User: How can a nanobody grip a site that mixes exposed hydrophobic side chains with acidic and basic ones, spread over strands and loops? The target is the Por secretion system C-terminal sorting domain-containing protein from Chishuiella changwenlii.

Target: MKHVILFLSFFILTLGTASAQSRFDQDKAPISLYPNPASVSFTVKFESPSKINTVAVYSIIGNEVMSKKYEGNSKLNFNIQSLKKGKYIVRVFNNDGSTETLSLIKN

Starting nanobody: EVQLVESGGGLVQPGGSLRLSCAASGGISDNDDIGWFRQAPGKEREFVAAIYLFVKHTAYADSVKGRFTISADNSKNTAYLQMNSLKPEDTAVYYCAKSRGRGRYDWGQGTLVTVSS

The two are predicted to dock like this:
């Protein structure tokens, strides 16, 4: 009876610590952008896509140049053939109000 | 450290309106992200609305879209939440938050909104 109680107590403690670690580790961003630099187009790939609302491309002064709503795809492709050479900001807007920011270099 | 103070909460009947204010003592810059969140008794804090000043974008939770409007006046160091067509399920403590980046926020103390007949 003592050994069973100690085993159950140890199991409960490990569940508590695992829960605390998952809160700290869930901030990792599983989003990639390629190719970068890009000439004709680039792709944003999502590893965990269910939280995403919109992906938009901005000039370095904050003007939106294009955007796409997320519709369940694991990837979004952007045609940038018409954009001038330079640096752009790609921003991912999540349903919970959080954002991810990535840089794009257009050749 | 930025200090945020919410005001404008109170008791209102269903269908009524309230305007919440969030005064930021450290100011609001053109690069700030500012959000409103709420927490009902016994529930987790949830996202309500955000304004992303650099990119001139606003976002809303589905439950408030079309009824709530977020805005900011940088000259007054204040953000606002206009809440229209209020429902009993909107009852909560409302918190203003200003982003520090990477999902971190400075938080206000909260203002209570009660929607009840």
């Amino acid at each position: 009876m003592k050994h069973v109680i100690l085993f159950l107590s140890f199991f409960i403690l490990t569940l508590g610590t695992a829960s605390a670690q998952s809160r700290f580790d869930q901030d990792k961003a599983p989003i990639s952008l390629y190719p970068n630099p890009a000439s004709v187009s680039f792709t944003v790939k999502f590893e965990s896509p269910s939280k995403i609302n919109t992906v938009a491309v901005y000039s370095i002064i904050g003007n939106e140049v294009m955007s796409k709503k997320y519709e369940g795809n694991s990837k979004l492709n952007f045609n940038i053939q018409s954009l001038k050479k330079g640096k752009y900001i790609v921003r991912v807007f999540n349903n919970d109000g959080s954002t991810e920011t990535l840089s794009l270099i257009k050749n | 450290e930025v200090q945020l103070v919410e005001s404008g909460g109170g008791l209102v009947q269903p269908g009524g309106s309230l305007r919440l204010s969030c005064a930021a003592s450290g100011g609001i810059s053109d690069n700030d992200d500012i959000g409103w969140f709420r927490q009902a008794p016994g529930k987790e804090r949830e996202f309500v609305a955000a304004i992303y000043l650099f990119v001139k974008h606003t976002a809303y939770a589905d439950s408030v879209k079309g009824r709530f409007t977020i805005s900011a006046d940088n000259s007054k160091n204040t953000a606002y939440l206009q809440m229209n067509s209020l429902k009993p399920e909107d009852t909560a403590v409302y918190y203003c938050a200003k982003s520090r980046g990477r999902g971190r926020y400075d938080w206000g103390q909260g203002t209570l909104v009660t929607v009840s007949s």

Expert: It has to cover nonpolar surface while finding partners for the polar groups it buries. All structures and binding effects here come from computation and are not experimental observations. Numbering is sequential along each chain, and residues are the binder's unless marked as the target's.

User: With the starting design as the baseline, what does D33E+K56H do?

Expert: D33 in CDR1 forms a salt bridge with target R91, while K56 in CDR2 grazes target I61 and N63. The modelled interface deteriorates sharply, leaving no reliable pose. Glutamate keeps the charge but may be too long, though either replacement could be responsible.

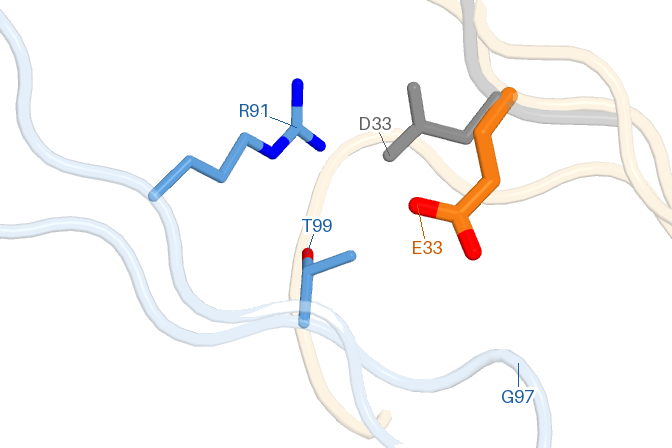
D33E near target R91, G97 and T99, with the old side chain gray, the new one orange and target residues blue. Here and below, any dashes link polar atoms that lie close in one sampled model; the text follows the consensus of the predictions, so the two can differ.

User: What about Y52W?

Expert: Y52 in CDR2 rests against target F93 and T99 and hydrogen-bonds to the target G97 backbone. Computed binding goes down steeply, and the mutant has no convincing placement. The larger indole probably cannot reproduce tyrosine's fit and hydrogen bond.

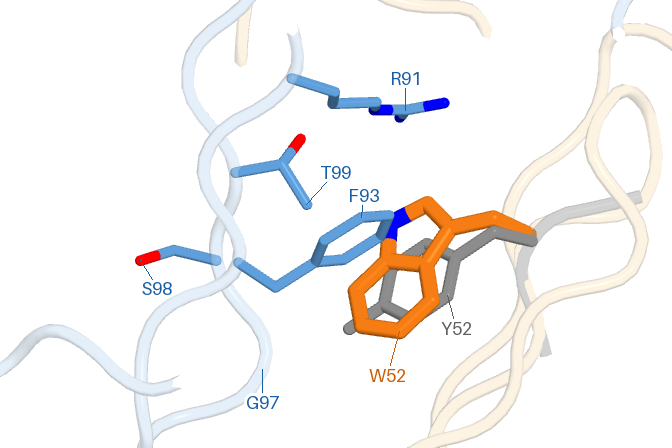
Y52W beside target F93, G97 and T99.

User: And D33T?

Expert: This replaces only the acid paired with target R91. The predicted effect is strongly negative, with no dependable pose. Neutral threonine cannot form the salt bridge, which likely anchors the complex.

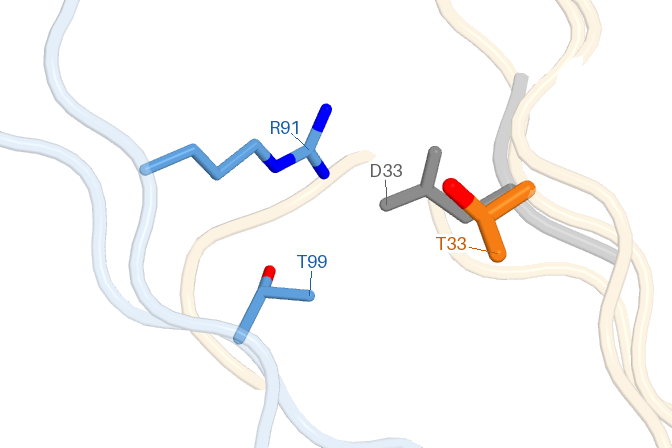
D33T with target R91 and T99.

User: What happens with G103T?

Expert: G103 in CDR3 has no lasting target contact. Computed binding is essentially unchanged, so the baseline stays. The pose shifts, but threonine finds no regular partner either.

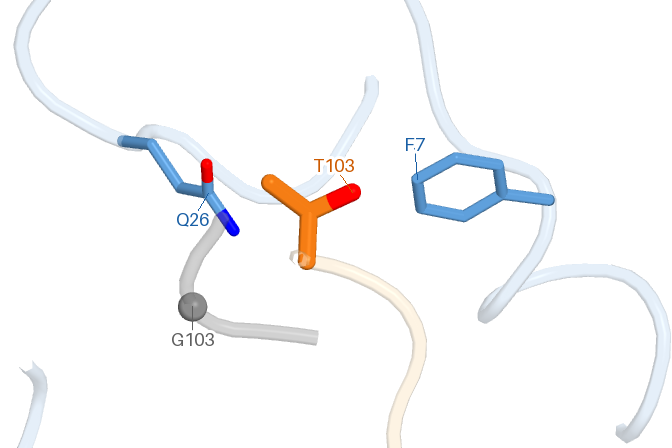
G103T with target F7 and Q26.

User: How does Y105S fare?

Expert: Y105 in CDR3 only brushes target G97. The modelled interface improves, making this mutant the baseline. In a shifted pose, S105 lies against target F24 and hydrogen-bonds to its backbone and to target D25. D33 gains packing against target R23 and F24, plus a salt bridge to that arginine. The smaller side chain may let this target loop approach.

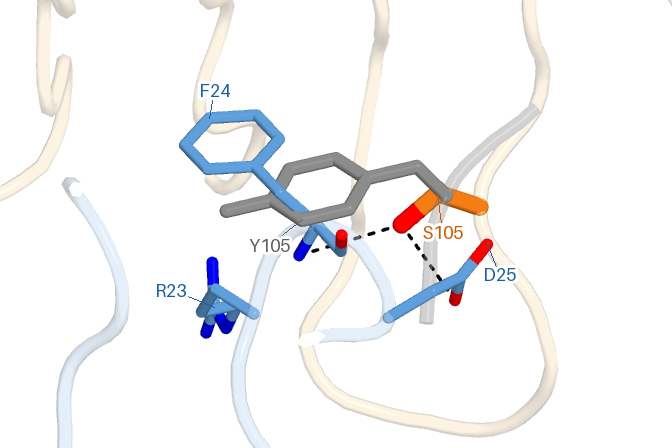
Y105S beside target R23, F24 and D25.

User: What about D33Y+G103P?

Expert: D33 now pairs with target R23 and R91 and touches target F24, while G103 skims target Q21 and D25. The mutant is predicted to weaken binding greatly, and no clear pose emerges. Losing the acid is a plausible cause, though proline could also distort CDR3.

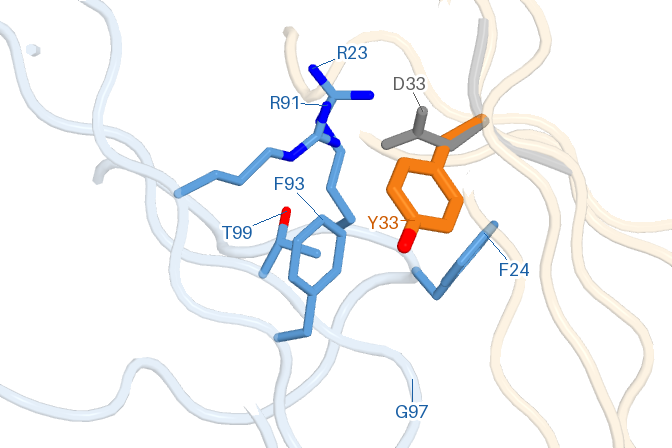
D33Y among target R23, F24 and R91.

User: And A50K+V55L, both in CDR2?

Expert: A50 sits against target F24, and V55 against target Y58. Computed binding goes far down, without a trustworthy pose. Lysine may push bulk and charge into a nonpolar contact, or leucine may fit poorly.

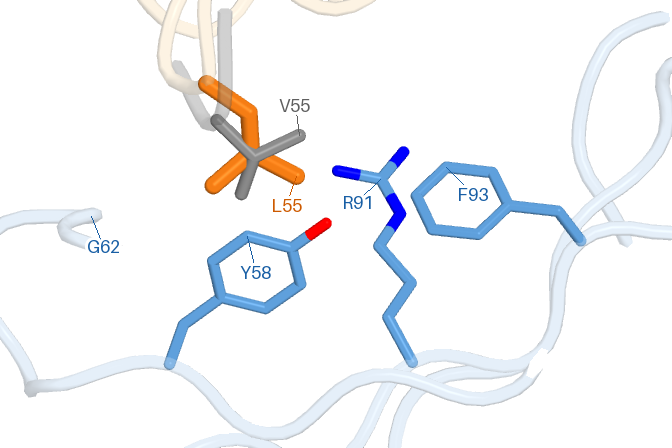
V55L near target Y58, G62 and F93.

User: What does D33S+F54L do?

Expert: D33 bridges to target R23 and R91, and F54 in CDR2 covers target I61 and G62. The modelled interface deteriorates severely, and the placement becomes uncertain. Removing the charge could suffice, so leucine's own effect is unknown.

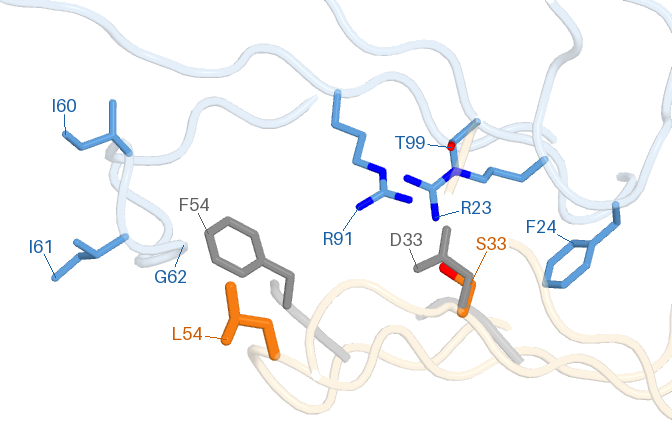
D33S+F54L with target R23, R91, I61 and G62.

User: How about G35S+G101A?

Expert: G35 in CDR1 lightly touches target F24, and G101 in CDR3 grazes target Q21 and R23. The predicted effect is heavily negative, with no credible pose. Such faint contacts do not explain it, though either position might need glycine's size or flexibility.

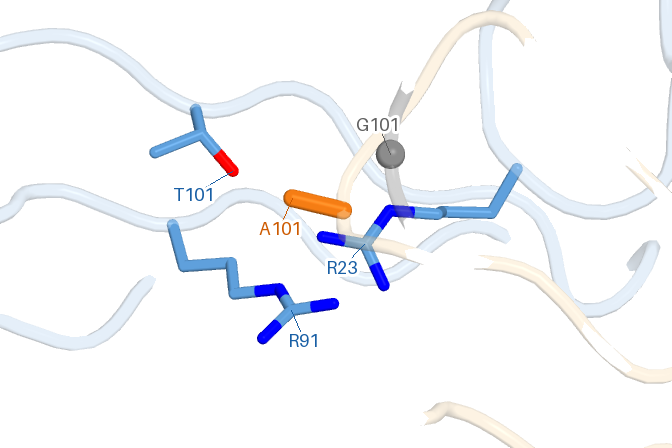
G101A near target R23, R91 and T101.

User: And A50Y+R100W?

Expert: A50 meets target F24, while R100 in CDR3 just reaches target R23. This pair is predicted to weaken binding drastically, leaving the pose unresolved. Crowding at position 50 would fit both tyrosine and lysine, but neither appears alone.

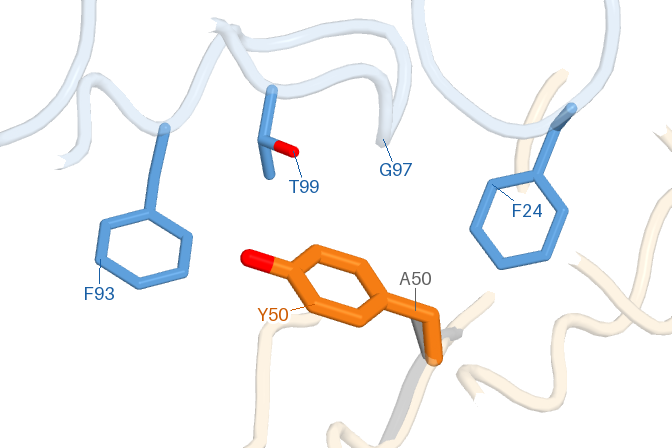
A50Y near target F24, F93 and G97.

User: What happens with K56R+H57R in CDR2?

Expert: K56 has no persistent contact in this baseline, and H57 leans on target F93. Computed binding goes up, and both replacements join the baseline. R56 hydrogen-bonds to target N63 and the target G62 backbone. R57 keeps the contact with target F93 and adds packing and a hydrogen bond with target T54.

Arginine's reach and hydrogen-bond donors seem to outweigh two losses: A50's contact with target F24 and an S105 hydrogen bond to target D25. Neither replacement can take sole credit.

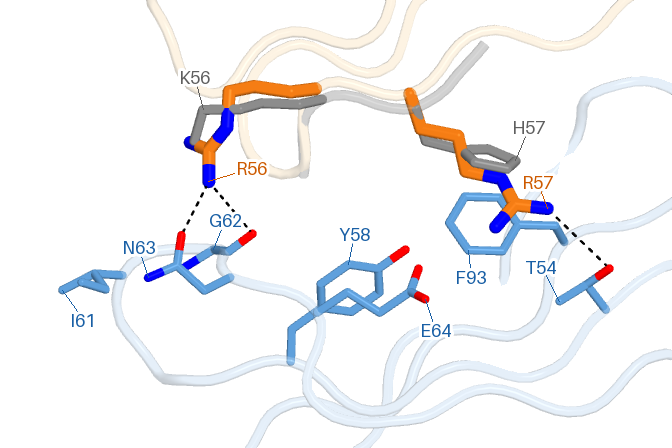
K56R+H57R with target T54, G62, N63 and F93.

User: What about Y52E+R104E?

Expert: Y52 still engages target F93, T99 and G97, while R104 in CDR3 has no regular partner. The modelled interface deteriorates greatly, with no reliable placement. Losing the ring is a likely cause, and the added acids may be repelled by the target's own.

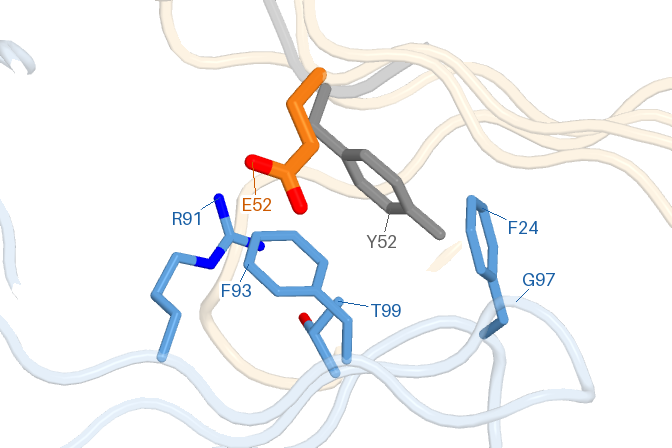
Y52E beside target F93, G97 and T99.

User: And R100K+S105Y?

Expert: R100 now lacks a stable contact, while S105 touches target F24 and bonds to its backbone. The predicted effect is roughly neutral, so the baseline stands. The pose shifts, K100 finds no partner, Y105 skims target D96, G97 and S98, and binder A97 and S99 lose target F24. These contacts do not explain the tie, but serine's earlier advantage may depend on context.

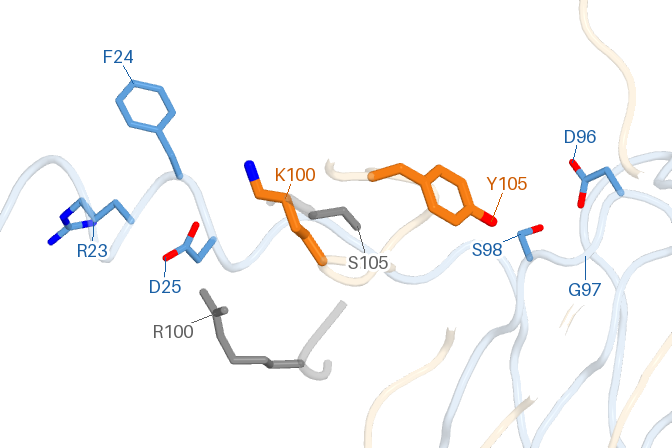
R100K+S105Y with target R23, F24, D96 and G97.

User: How does Y52F+S105P fare?

Expert: Besides their packing, Y52 and S105 hydrogen-bond to the target backbone at G97 and F24, respectively. Computed binding goes down sharply, and no firm pose remains. Both hydroxyls disappear and proline restricts the backbone, any of which might be responsible.

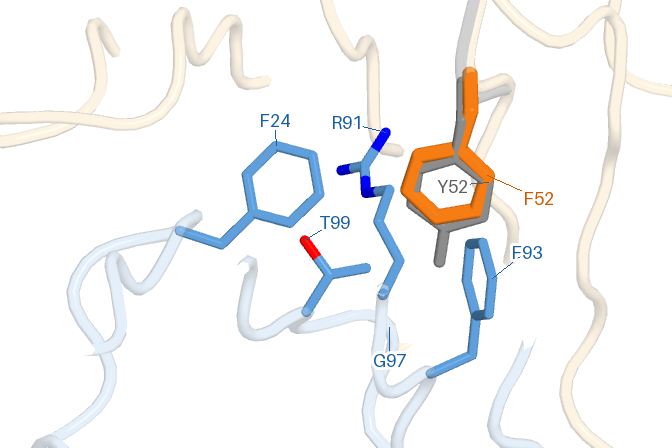
Y52F near target F93, G97 and T99.

User: What does D33R+R100W do?

Expert: In this baseline D33 pairs only with target R91, and R100 has no steady partner. The predicted effect is strongly negative, without a convincing pose. Reversing the charge plausibly turns attraction into repulsion, though tryptophan may contribute.

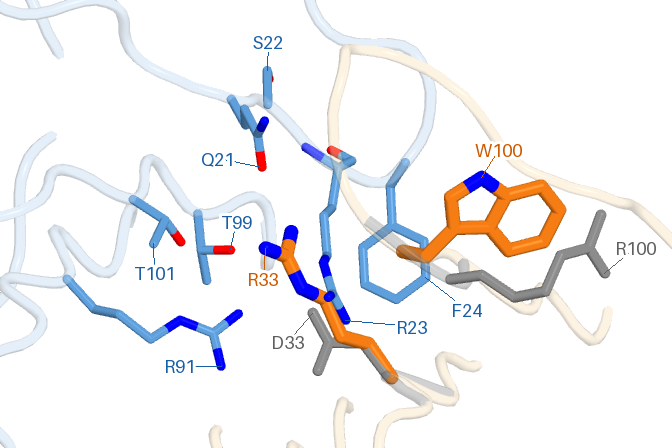
D33R+R100W with target R23, F24 and R91.

User: And S99M+G103T in CDR3?

Expert: S99 rests on target F24, while G103 makes no consistent contact. The mutant is predicted to strengthen binding and becomes the baseline. M99 spans target F24 and G97, and T103 brushes target S22, R23 and F24. As the pose shifts, G101 gains a backbone-to-backbone hydrogen bond with target T99, and R102 packs and forms a salt bridge with target E100. Binder A97 and S105 stop packing against target F24.

Methionine's nonpolar reach may help, but G103T's earlier neutral result comes from a different baseline, so the credit stays with the pair.

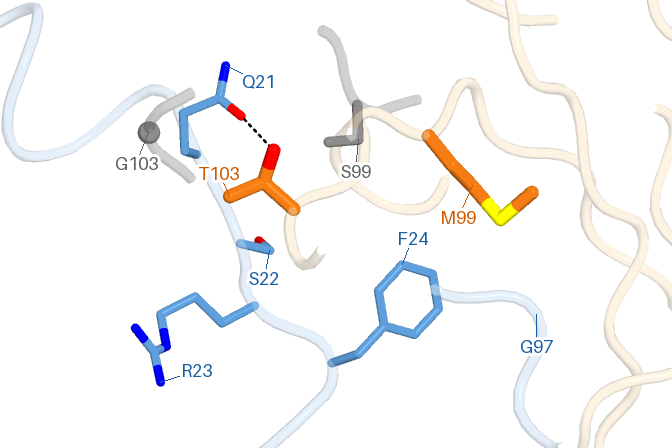
S99M+G103T with target S22, R23, F24 and G97.

User: Which design is best overall?

Expert: The one carrying K56R+H57R+S99M+G103T+Y105S. Its modelled interface improves greatly over the start and is predicted with confidence.

Final nanobody: EVQLVESGGGLVQPGGSLRLSCAASGGISDNDDIGWFRQAPGKEREFVAAIYLFVRRTAYADSVKGRFTISADNSKNTAYLQMNSLKPEDTAVYYCAKMRGRTRSDWGQGTLVTVSS

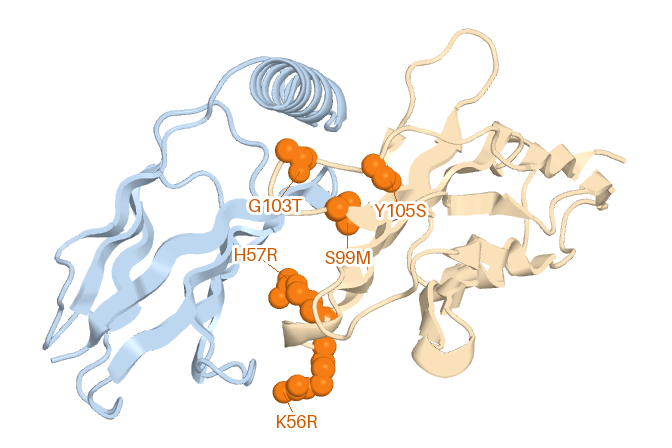
The whole final complex, with the target pale blue, the binder pale orange and side chains that differ from the start as orange spheres.

User: What does this target want from a binder?

Expert: The predictions favor aspartate at 33 facing target R91, and tyrosine at 52 against target F93, T99 and G97. Single replacements support both choices. Around them, nonpolar F54 and V55 cover target I61, G62 and Y58, framework F47 meets target D96 and G97, and arginines at 56 and 57 are favored together as long hydrogen-bond donors.

Target F24 draws nonpolar cover from M99 and framework F37, with R104 alongside, while G101 and R102 link CDR3 to target T99 and E100. Serine at 105 helps in at least one setting.

The predictions argue against removing the acid at 33 or exchanging the tyrosine at 52. More tentatively, because the evidence comes from paired replacements, they discourage bulk at 50, proline at 103 or 105, and replacing G35 and G101 together.